Target, a single-stranded DNA-binding protein from Eubacteriales: MINRLNFEGYIEKIIFRNSQVVKFTVVNQVKGKTKKITATLFNRDDLVMLFNSVDNLLGRLVVVMGEIYEQNYKDKKTNEWINTYCVQVDKIVER

Starting binder, a 124-residue nanobody: QVQLVESGGGLVQPGGSLRLSCAASGFISSLSTFGWFRQDPGKEREFVAALQPRFGITAYADSVKGRFTISRDNAKNTLYLQMNNPKPEDTAVYYCARQDPLGSVLSSESYEYWGQGTQVTVSS

Predicted starting complex, target first:
């Protein structure tokens, strides 16, 4: 079974960071419309170099490569589950 | 054509030092990432060290931390592995490798380009 996504765009901003994970947005424009994804990089030993590179790639044109995963959380105000989708990144190339 | 050529291997005494070189030629992109691996006969290649030259970010195997240093001469497109205080268990063929795009640095499967290797022998 295949779960692979390649998304070309600019790394826009880091929206969350701790010692174990960095989450950031990647944006592009297609036919005048802004497209945005949320990317997640886990600080795994084998990805340590990529994890530590994200800050240096802010504003740069990249292709992020990874798989789509579901990230669900419960809204504390409504007590309802909210389904979100992110790209778990394992490779980046700069354009 | 991407090419990696190692040099500087040889016999070294325990506690001495040796510097390996890897000359890189061909197109190198901004996120090209370089590694050193080593291999004993009959075993899989073992990660030693990696460097992302643009950001100066390094990673080391636990077995070599504090003893080996990876570095690069930007002007000459040459990667180095400085081996200080080598031990007999560091005896191996050492390989230079390169990956594009930047991803997993520990897995030899993530590297597309490999040199031919240089023998390092640490006397017992």
């Amino acid at each position: 079974m295949i779960n692979r996504l390649n998304f070309e765009g600019y790394i826009e901003k880091i929206i969350f960071r701790n010692s174990q994970v960095v989450k950031f947005t990647v944006v592009n424009q297609v036919k005048g419309k802004t497209k945005k994804i949320t990317a997640t990089l886990f600080n795994r030993d084998d990805l340590v170099m990529l994890f530590n590179s994200v800050d240096n790639l802010l504003g740069r044109l990249v292709v992020v490569m990874g798989e789509i995963y579901e990230q669900n959380y419960k809204d504390k105000k409504t007590n309802e589950w909210i389904n979100t989708y992110c790209v778990q990144v394992d490779k980046i190339v700069e354009r | 054509q991407v090419q990696l050529v190692e040099s500087g291997g040889g016999l070294v005494q325990p506690g001495g030092s040796l510097r390996l070189s890897c000359a890189a030629s061909g197109f190198i992109s901004s996120l090209s990432t370089f590694g050193w691996f080593r291999q004993d006969p009959g075993k899989e290649r073992e990660f030693v060290a990696a460097l992302q030259p643009r950001f100066g970010i390094t990673a080391y195997a636990d077995s070599v931390k504090g003893r080996f240093t990876i570095s690069r001469d930007n002007a000459k497109n040459t990667l180095y592995l400085q081996m200080n205080n080598p031990k007999p268990e560091d005896t191996a063929v050492y390989y230079c490798a390169r990956q594009d795009p930047l991803g997993s640095v520990l897995s030899s499967e993530s590297y597309e380009y490999w040199g031919q290797g240089t023998q390092v022998t640490v006397s017992s």

Numbering is sequential along each chain and follows no antibody scheme. All structures and binding effects were computed, not measured.

The site comprised a target loop (Asp45 to Leu47), a helical surface including Met49, Leu50, Ser53 and Leu57, and strand residues Arg60 and Asp90 to Glu94. The binder's CDR1 lay by Glu94 and its CDR2 along the helical surface, while CDR3 formed backbone hydrogen bonds with target Asp46 and Ile92. Each trial modified the best design so far, called the parent.

## Trial 1: Ser29

Changing Ser29 to Asn in CDR1 left predicted binding about the same. Neither small polar residue made steady contact with the target, and the parent was kept.

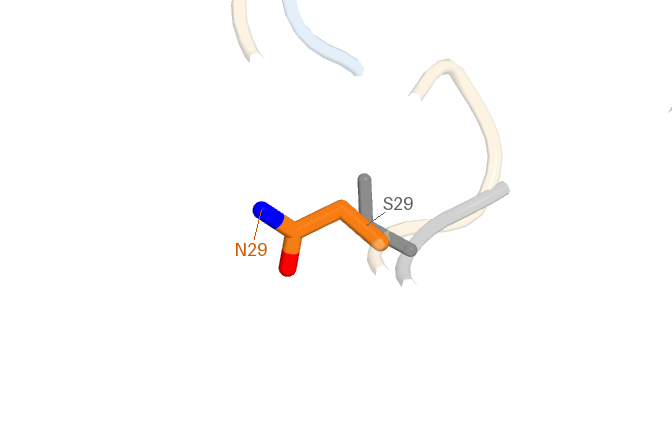
Ser29 to Asn, with no target residue near enough to draw; close-ups show old side chains in gray, new ones in orange and target residues in blue. Throughout, dashed lines are the polar contacts of just the one model drawn; only those that persist from model to model count as bonds in the text.

## Trial 2: Gly103

With Gly103 to Thr in CDR3, the modelled interface improved. Glycine had only grazed the target, whereas threonine hydrogen-bonded to the target's Asp90 backbone and rested against Lys91, probably anchoring the loop. Elsewhere, binder Thr33 reached target Met49, while binder Arg54 lost its salt bridge to Glu94 and Pro101 its contact with Met65. This variant became the parent.

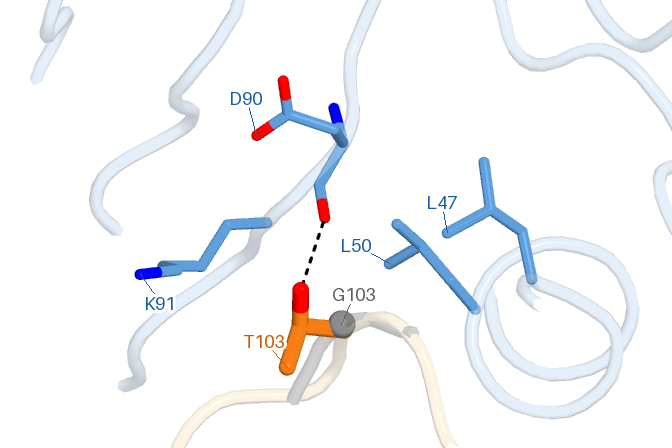
Gly103 to Thr, beside target Leu47, Leu50, Asp90 and Lys91.

## Trial 3: Leu106

Leu106 to Arg in CDR3 was predicted to be severely damaging. Arginine kept leucine's contacts with target Asp45 and Asp46 and added a salt bridge to Asp45, so the contacts did not explain the loss. Burying a charge may have cost more than pairing it returned.

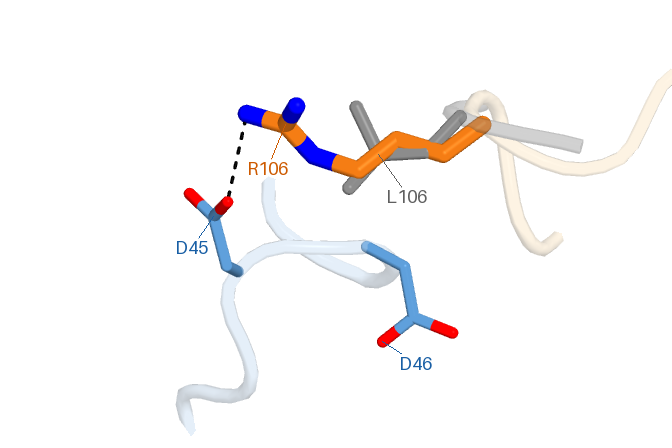
Leu106 to Arg, with target Asp45 and Asp46.

## Trial 4: Leu102

Predicted binding was far weaker after Leu102 to Pro in CDR3. Leucine had lain against target Leu50 and shared a backbone hydrogen bond with Ile92. The variant could not be placed reliably, possibly because proline lacks both a backbone NH and leucine's reach.

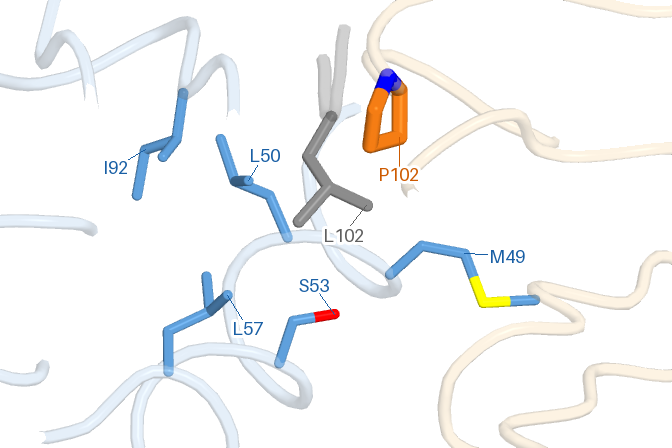
Leu102 to Pro, among target Met49, Leu50, Ser53, Leu57 and Ile92.

## Trial 5: Ser32 and Val105

Ser32 to Thr in CDR1 and Val105 to Ile in CDR3 were together predicted to be advantageous. Position 32 made no steady target contact in either form. Isoleucine retained valine's backbone hydrogen bond to target Asp46 and contact with Met49, and added packing against Asp46 and Val48. Fuller hydrophobic coverage was a plausible cause, but neither mutation was tested alone. Both were carried forward.

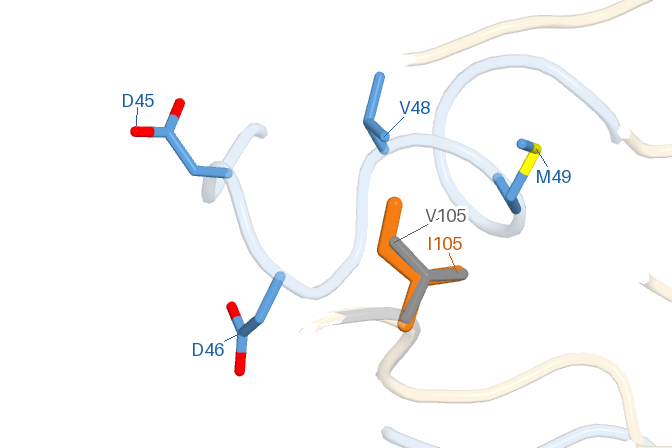
Val105 to Ile, near target Asp45, Asp46, Val48 and Met49.

## Trial 6: Arg54 and Leu106

Combining Arg54 to Glu in CDR2 with Leu106 to Trp made little difference to predicted binding. Position 54 had no steady partner before or after, and tryptophan covered target Asp45 and Asp46 as leucine had. Binder Ser104 gained a hydrogen bond to Asp46, but Ile105 lost contact with Val48. Neither mutation was retained.

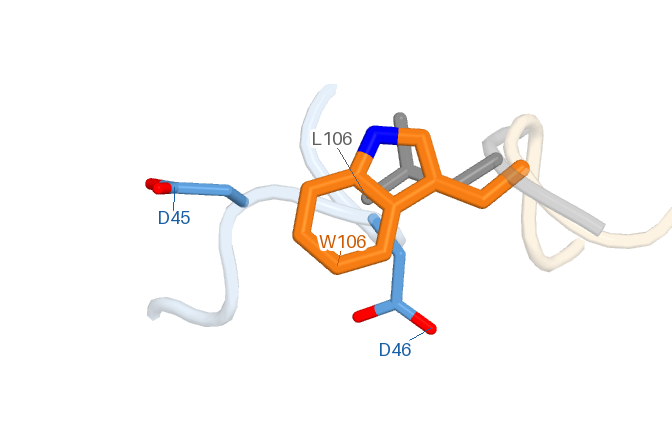
Leu106 to Trp, with target Asp45 and Asp46.

## Trial 7: Leu106

When Leu106 to Arg was made in the current parent, the modelled interface deteriorated. Arginine again paired with target Asp45 and now also hydrogen-bonded to Asp46 through its backbone. However, binder Ser30 lost its hydrogen bond to target Arg60, and Thr33 left Met49. Despite its acidic neighbours, position 106 appeared to favor an uncharged side chain.

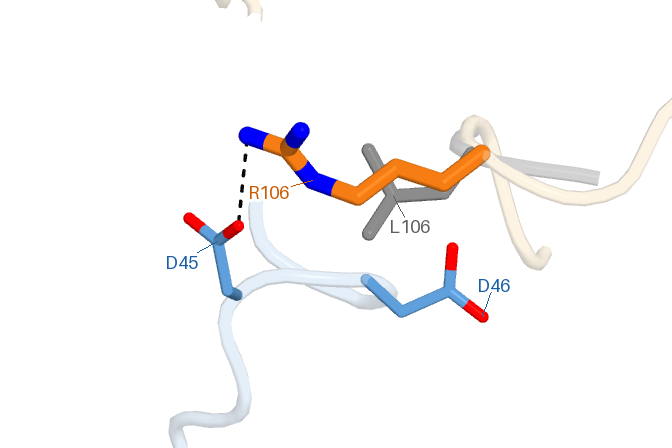
Leu106 to Arg in the later parent, next to target Asp45 and Asp46.

## Trial 8: Leu102

Leu102 to Tyr made predicted binding much weaker. Leucine had sat against target Met49 and Leu50, whereas tyrosine yielded no dependable model of the complex. Its rigid, hydroxyl-bearing ring was probably too bulky for this hydrophobic space.

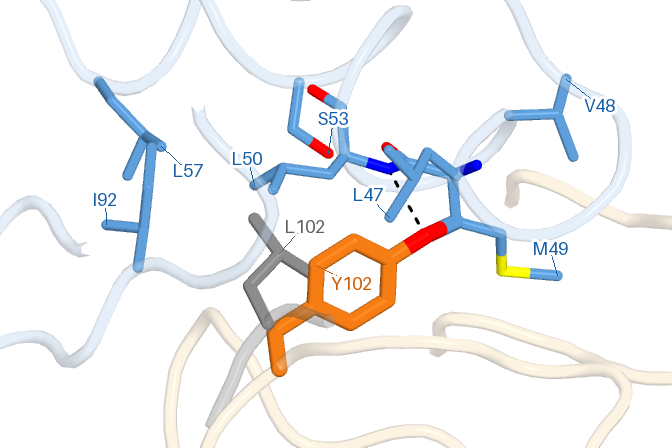
Leu102 to Tyr, surrounded by target Leu47 to Leu50, Ser53, Leu57 and Ile92.

## Trial 9: Gln52

Gln52 to Asn in CDR2 was predicted to be tolerated, without benefit. The shorter amide still reached target Met49, although the Ser30 hydrogen bond to target Glu94 and the Ile105 contact with Val48 disappeared. Glutamine was kept.

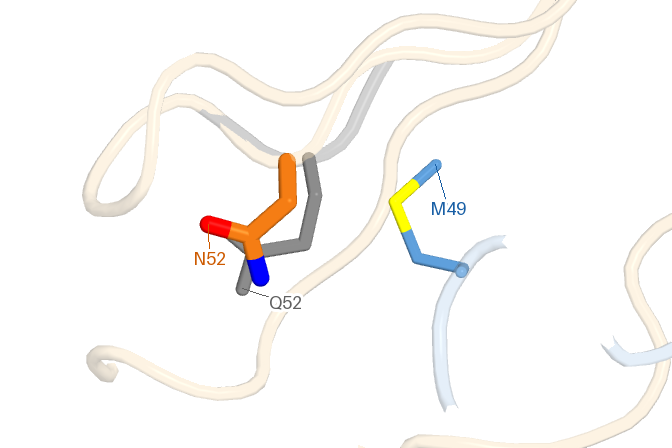
Binder Gln52 to Asn, beside target Met49.

## Trial 10: Leu102

The modelled interface deteriorated sharply with Leu102 to Lys. Lysine preserved the contacts with target Met49, Leu50 and Ile92, but brought an unpaired charge among nonpolar side chains, a likely penalty. Neighbouring Thr103 also lost its hydrogen bond to target Asp90.

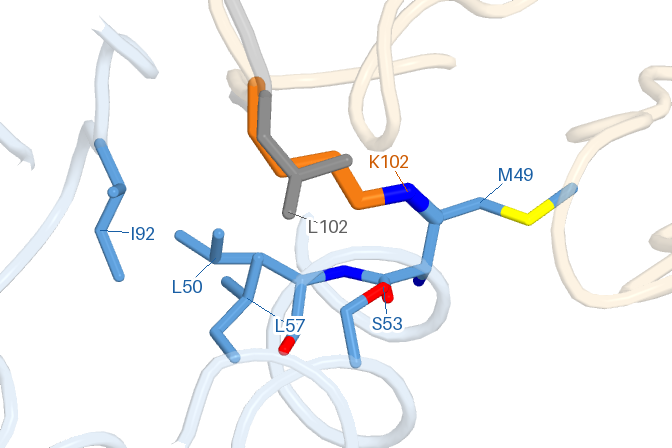
Leu102 to Lys, among target Met49, Leu50, Ser53, Leu57 and Ile92.

## Trial 11: Phe55

Predicted binding was essentially unchanged by Phe55 to Trp in CDR2. Both rings lay against target Ser53, Asn56 and Leu57, so the larger one found no new partner. Phenylalanine remained.

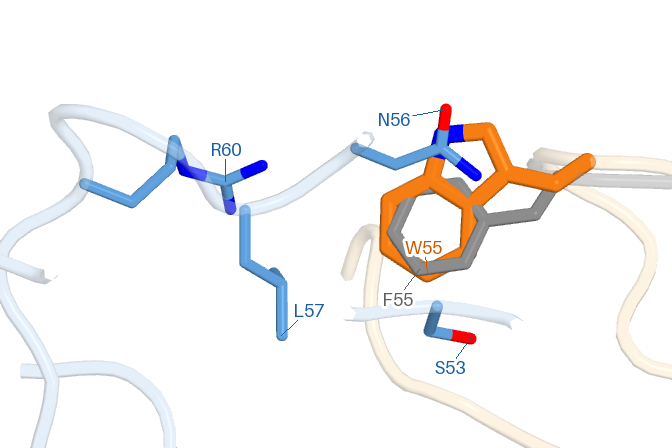
Phe55 to Trp, near target Ser53, Asn56, Leu57 and Arg60.

## Trial 12: Arg54

Arg54 to Lys weakened predicted binding. Neither residue engaged the target steadily, and their charge was the same, leaving the cause unclear. In CDR1, the hydrogen bond to target Glu94 shifted from Ser30 to Ser29, hinting at an indirect effect.

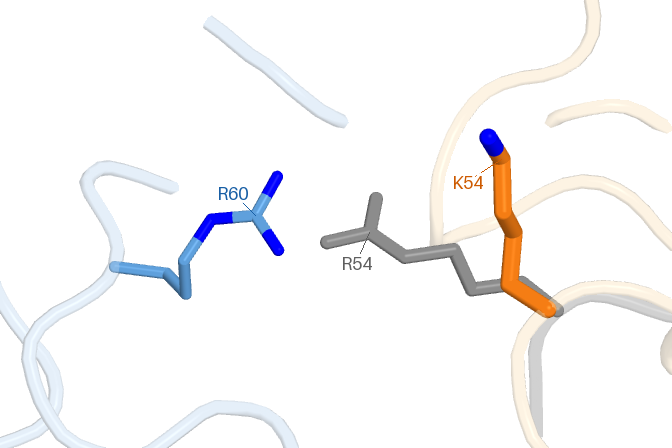
Arg54 to Lys, with target Arg60.

## Trial 13: Leu102

For Leu102 to Phe, the predicted damage was large. The ring kept leucine's contacts and also reached target Ser53, but binder Thr33 and Gln52 both lost Met49, and Ser30 lost Arg60. The extra bulk may have pushed the surfaces apart, suggesting that shape mattered here as well as hydrophobicity.

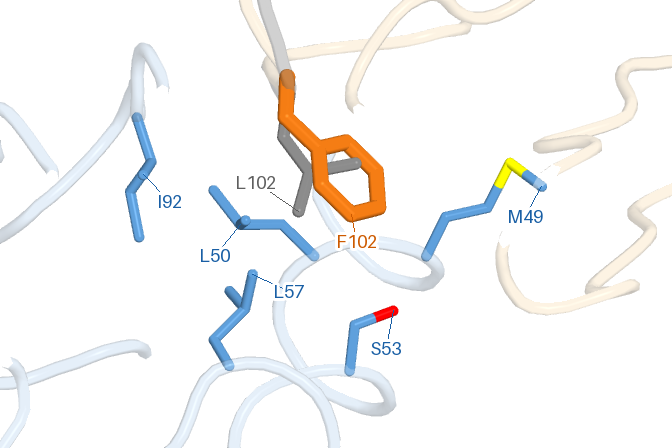
Leu102 to Phe, among target Met49, Leu50, Ser53, Leu57 and Ile92.

## Trial 14: Ala50

Changing the binder's Ala50 to Asn in CDR2 was predicted to be highly damaging. Alanine had only brushed target Met49, and the variant's binding position was uncertain. A larger, polar group may have crowded the methionine.

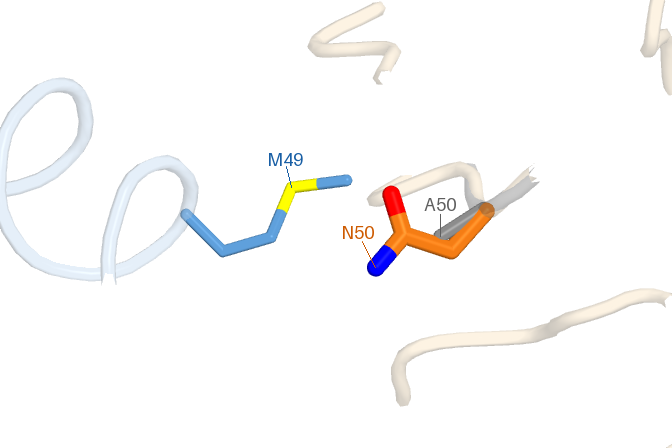
Ala50 to Asn, with the variant laid onto the parent's pose beside target Met49.

## Trial 15: Pro101

Pro101 to Ala in CDR3 strengthened predicted binding. Alanine kept proline's contact with target Lys91 but gave up Val93, while binder Ser30 gained a backbone hydrogen bond to Glu94. Removing the proline ring may have let the loops settle more closely against the strand. This variant became the parent.

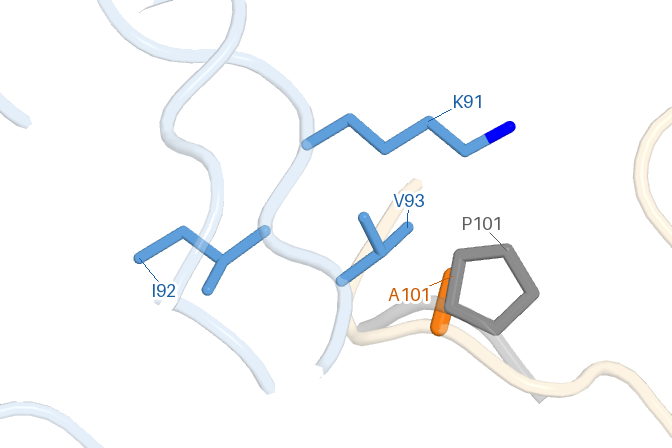
Pro101 to Ala, alongside target Lys91, Ile92 and Val93.

## Trial 16: Ala59

The modelled interface held roughly steady with Ala59 to Ser in CDR2. Both small residues only skimmed target Val48 and Met49, and the hydroxyl found no partner. Binder Ser30 lost its new backbone bond, and Ile57 lost contact with target Ser53. The parent was kept.

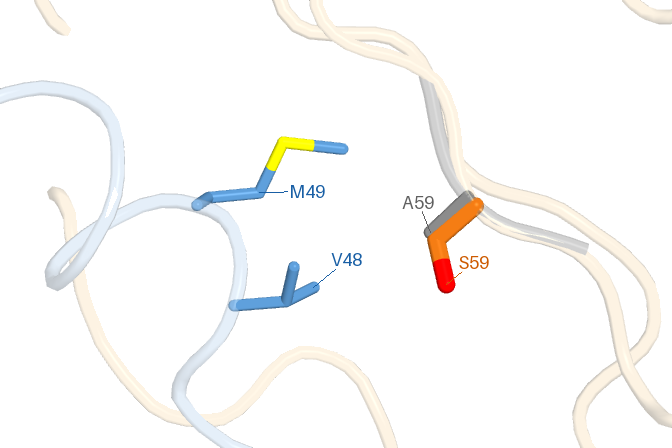
Ala59 to Ser, near target Val48 and Met49.

## Trial 17: Ser29

Ser29 to Asp was predicted to be neutral. In this parent, serine hydrogen-bonded to target Glu94, and aspartate replaced that bond with a nearby like charge. The lack of a clear penalty suggested that the position contributed little. Serine stayed.

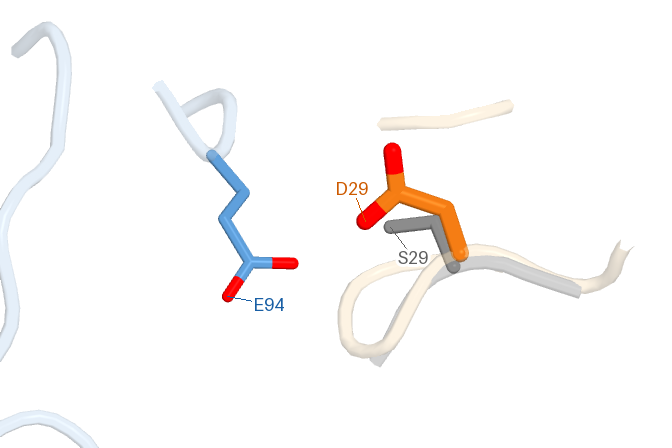
Ser29 to Asp, beside target Glu94.

## Trial 18: Ser29 and Phe55

Ser29 to Tyr together with Phe55 to Leu left predicted binding about level. Tyrosine made no steady contact, and leucine touched target Asn52 instead of Ser53, Asn56 and Leu57. Binder Ser30 lost its hydrogen bonds, but Leu31 reached target Asn56 and Leu57 and Ser104 bonded to Asp46, perhaps compensating. The pair was not retained.

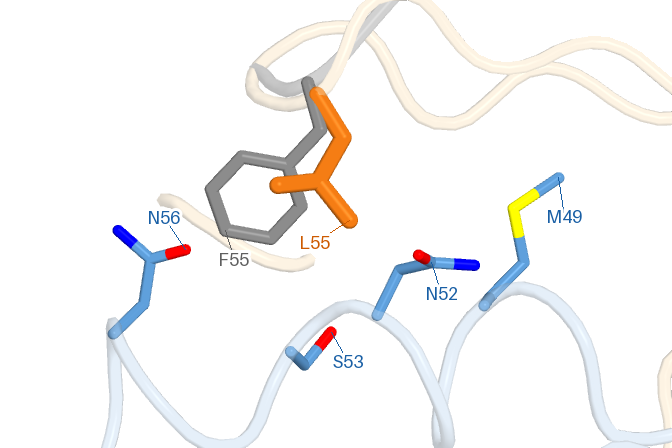
Phe55 to Leu, with the old binder laid onto the new pose near target Met49, Asn52, Ser53 and Asn56.

## The final design

The best design came from trial 15 and carried Ser32 to Thr, Pro101 to Ala, Gly103 to Thr and Val105 to Ile. Its interface was modelled with confidence, and its predicted binding was far stronger than at the start.

Final sequence: QVQLVESGGGLVQPGGSLRLSCAASGFISSLTTFGWFRQDPGKEREFVAALQPRFGITAYADSVKGRFTISRDNAKNTLYLQMNNPKPEDTAVYYCARQDALTSILSSESYEYWGQGTQVTVSS

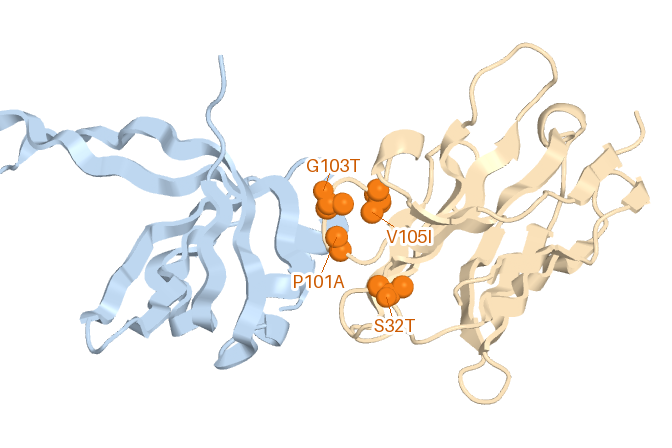
The final complex, with the target in pale blue, the binder in pale orange and the side chains that differ from the start as orange spheres.

## What the predictions favored

The predictions favored a CDR3 held by backbone hydrogen bonds to target Ile92 and Asp46. Binder position 102 needed leucine against target Met49, Leu50 and Leu57, with proline, lysine and aromatic rings all strongly disfavored. Position 103 suited threonine, whose hydroxyl could reach the target's Asp90 backbone, and alanine outperformed proline at 101. Isoleucine at 105, introduced alongside Thr32, covered target Val48 and Met49, while 106 suited an uncharged, hydrophobic residue over Asp45 and Asp46.

Outside CDR3, the preferred design placed Ser30 by target Arg60 and Glu94, Leu31 against the strand, and hydrophobic residues at 55 and 57 along the helical surface. Binder positions 29, 52, 55 and 59 tolerated the changes tried. The predictions argued against asparagine in place of the small Ala50, lysine at 54, and arginine at 106, even though that arginine formed a salt bridge.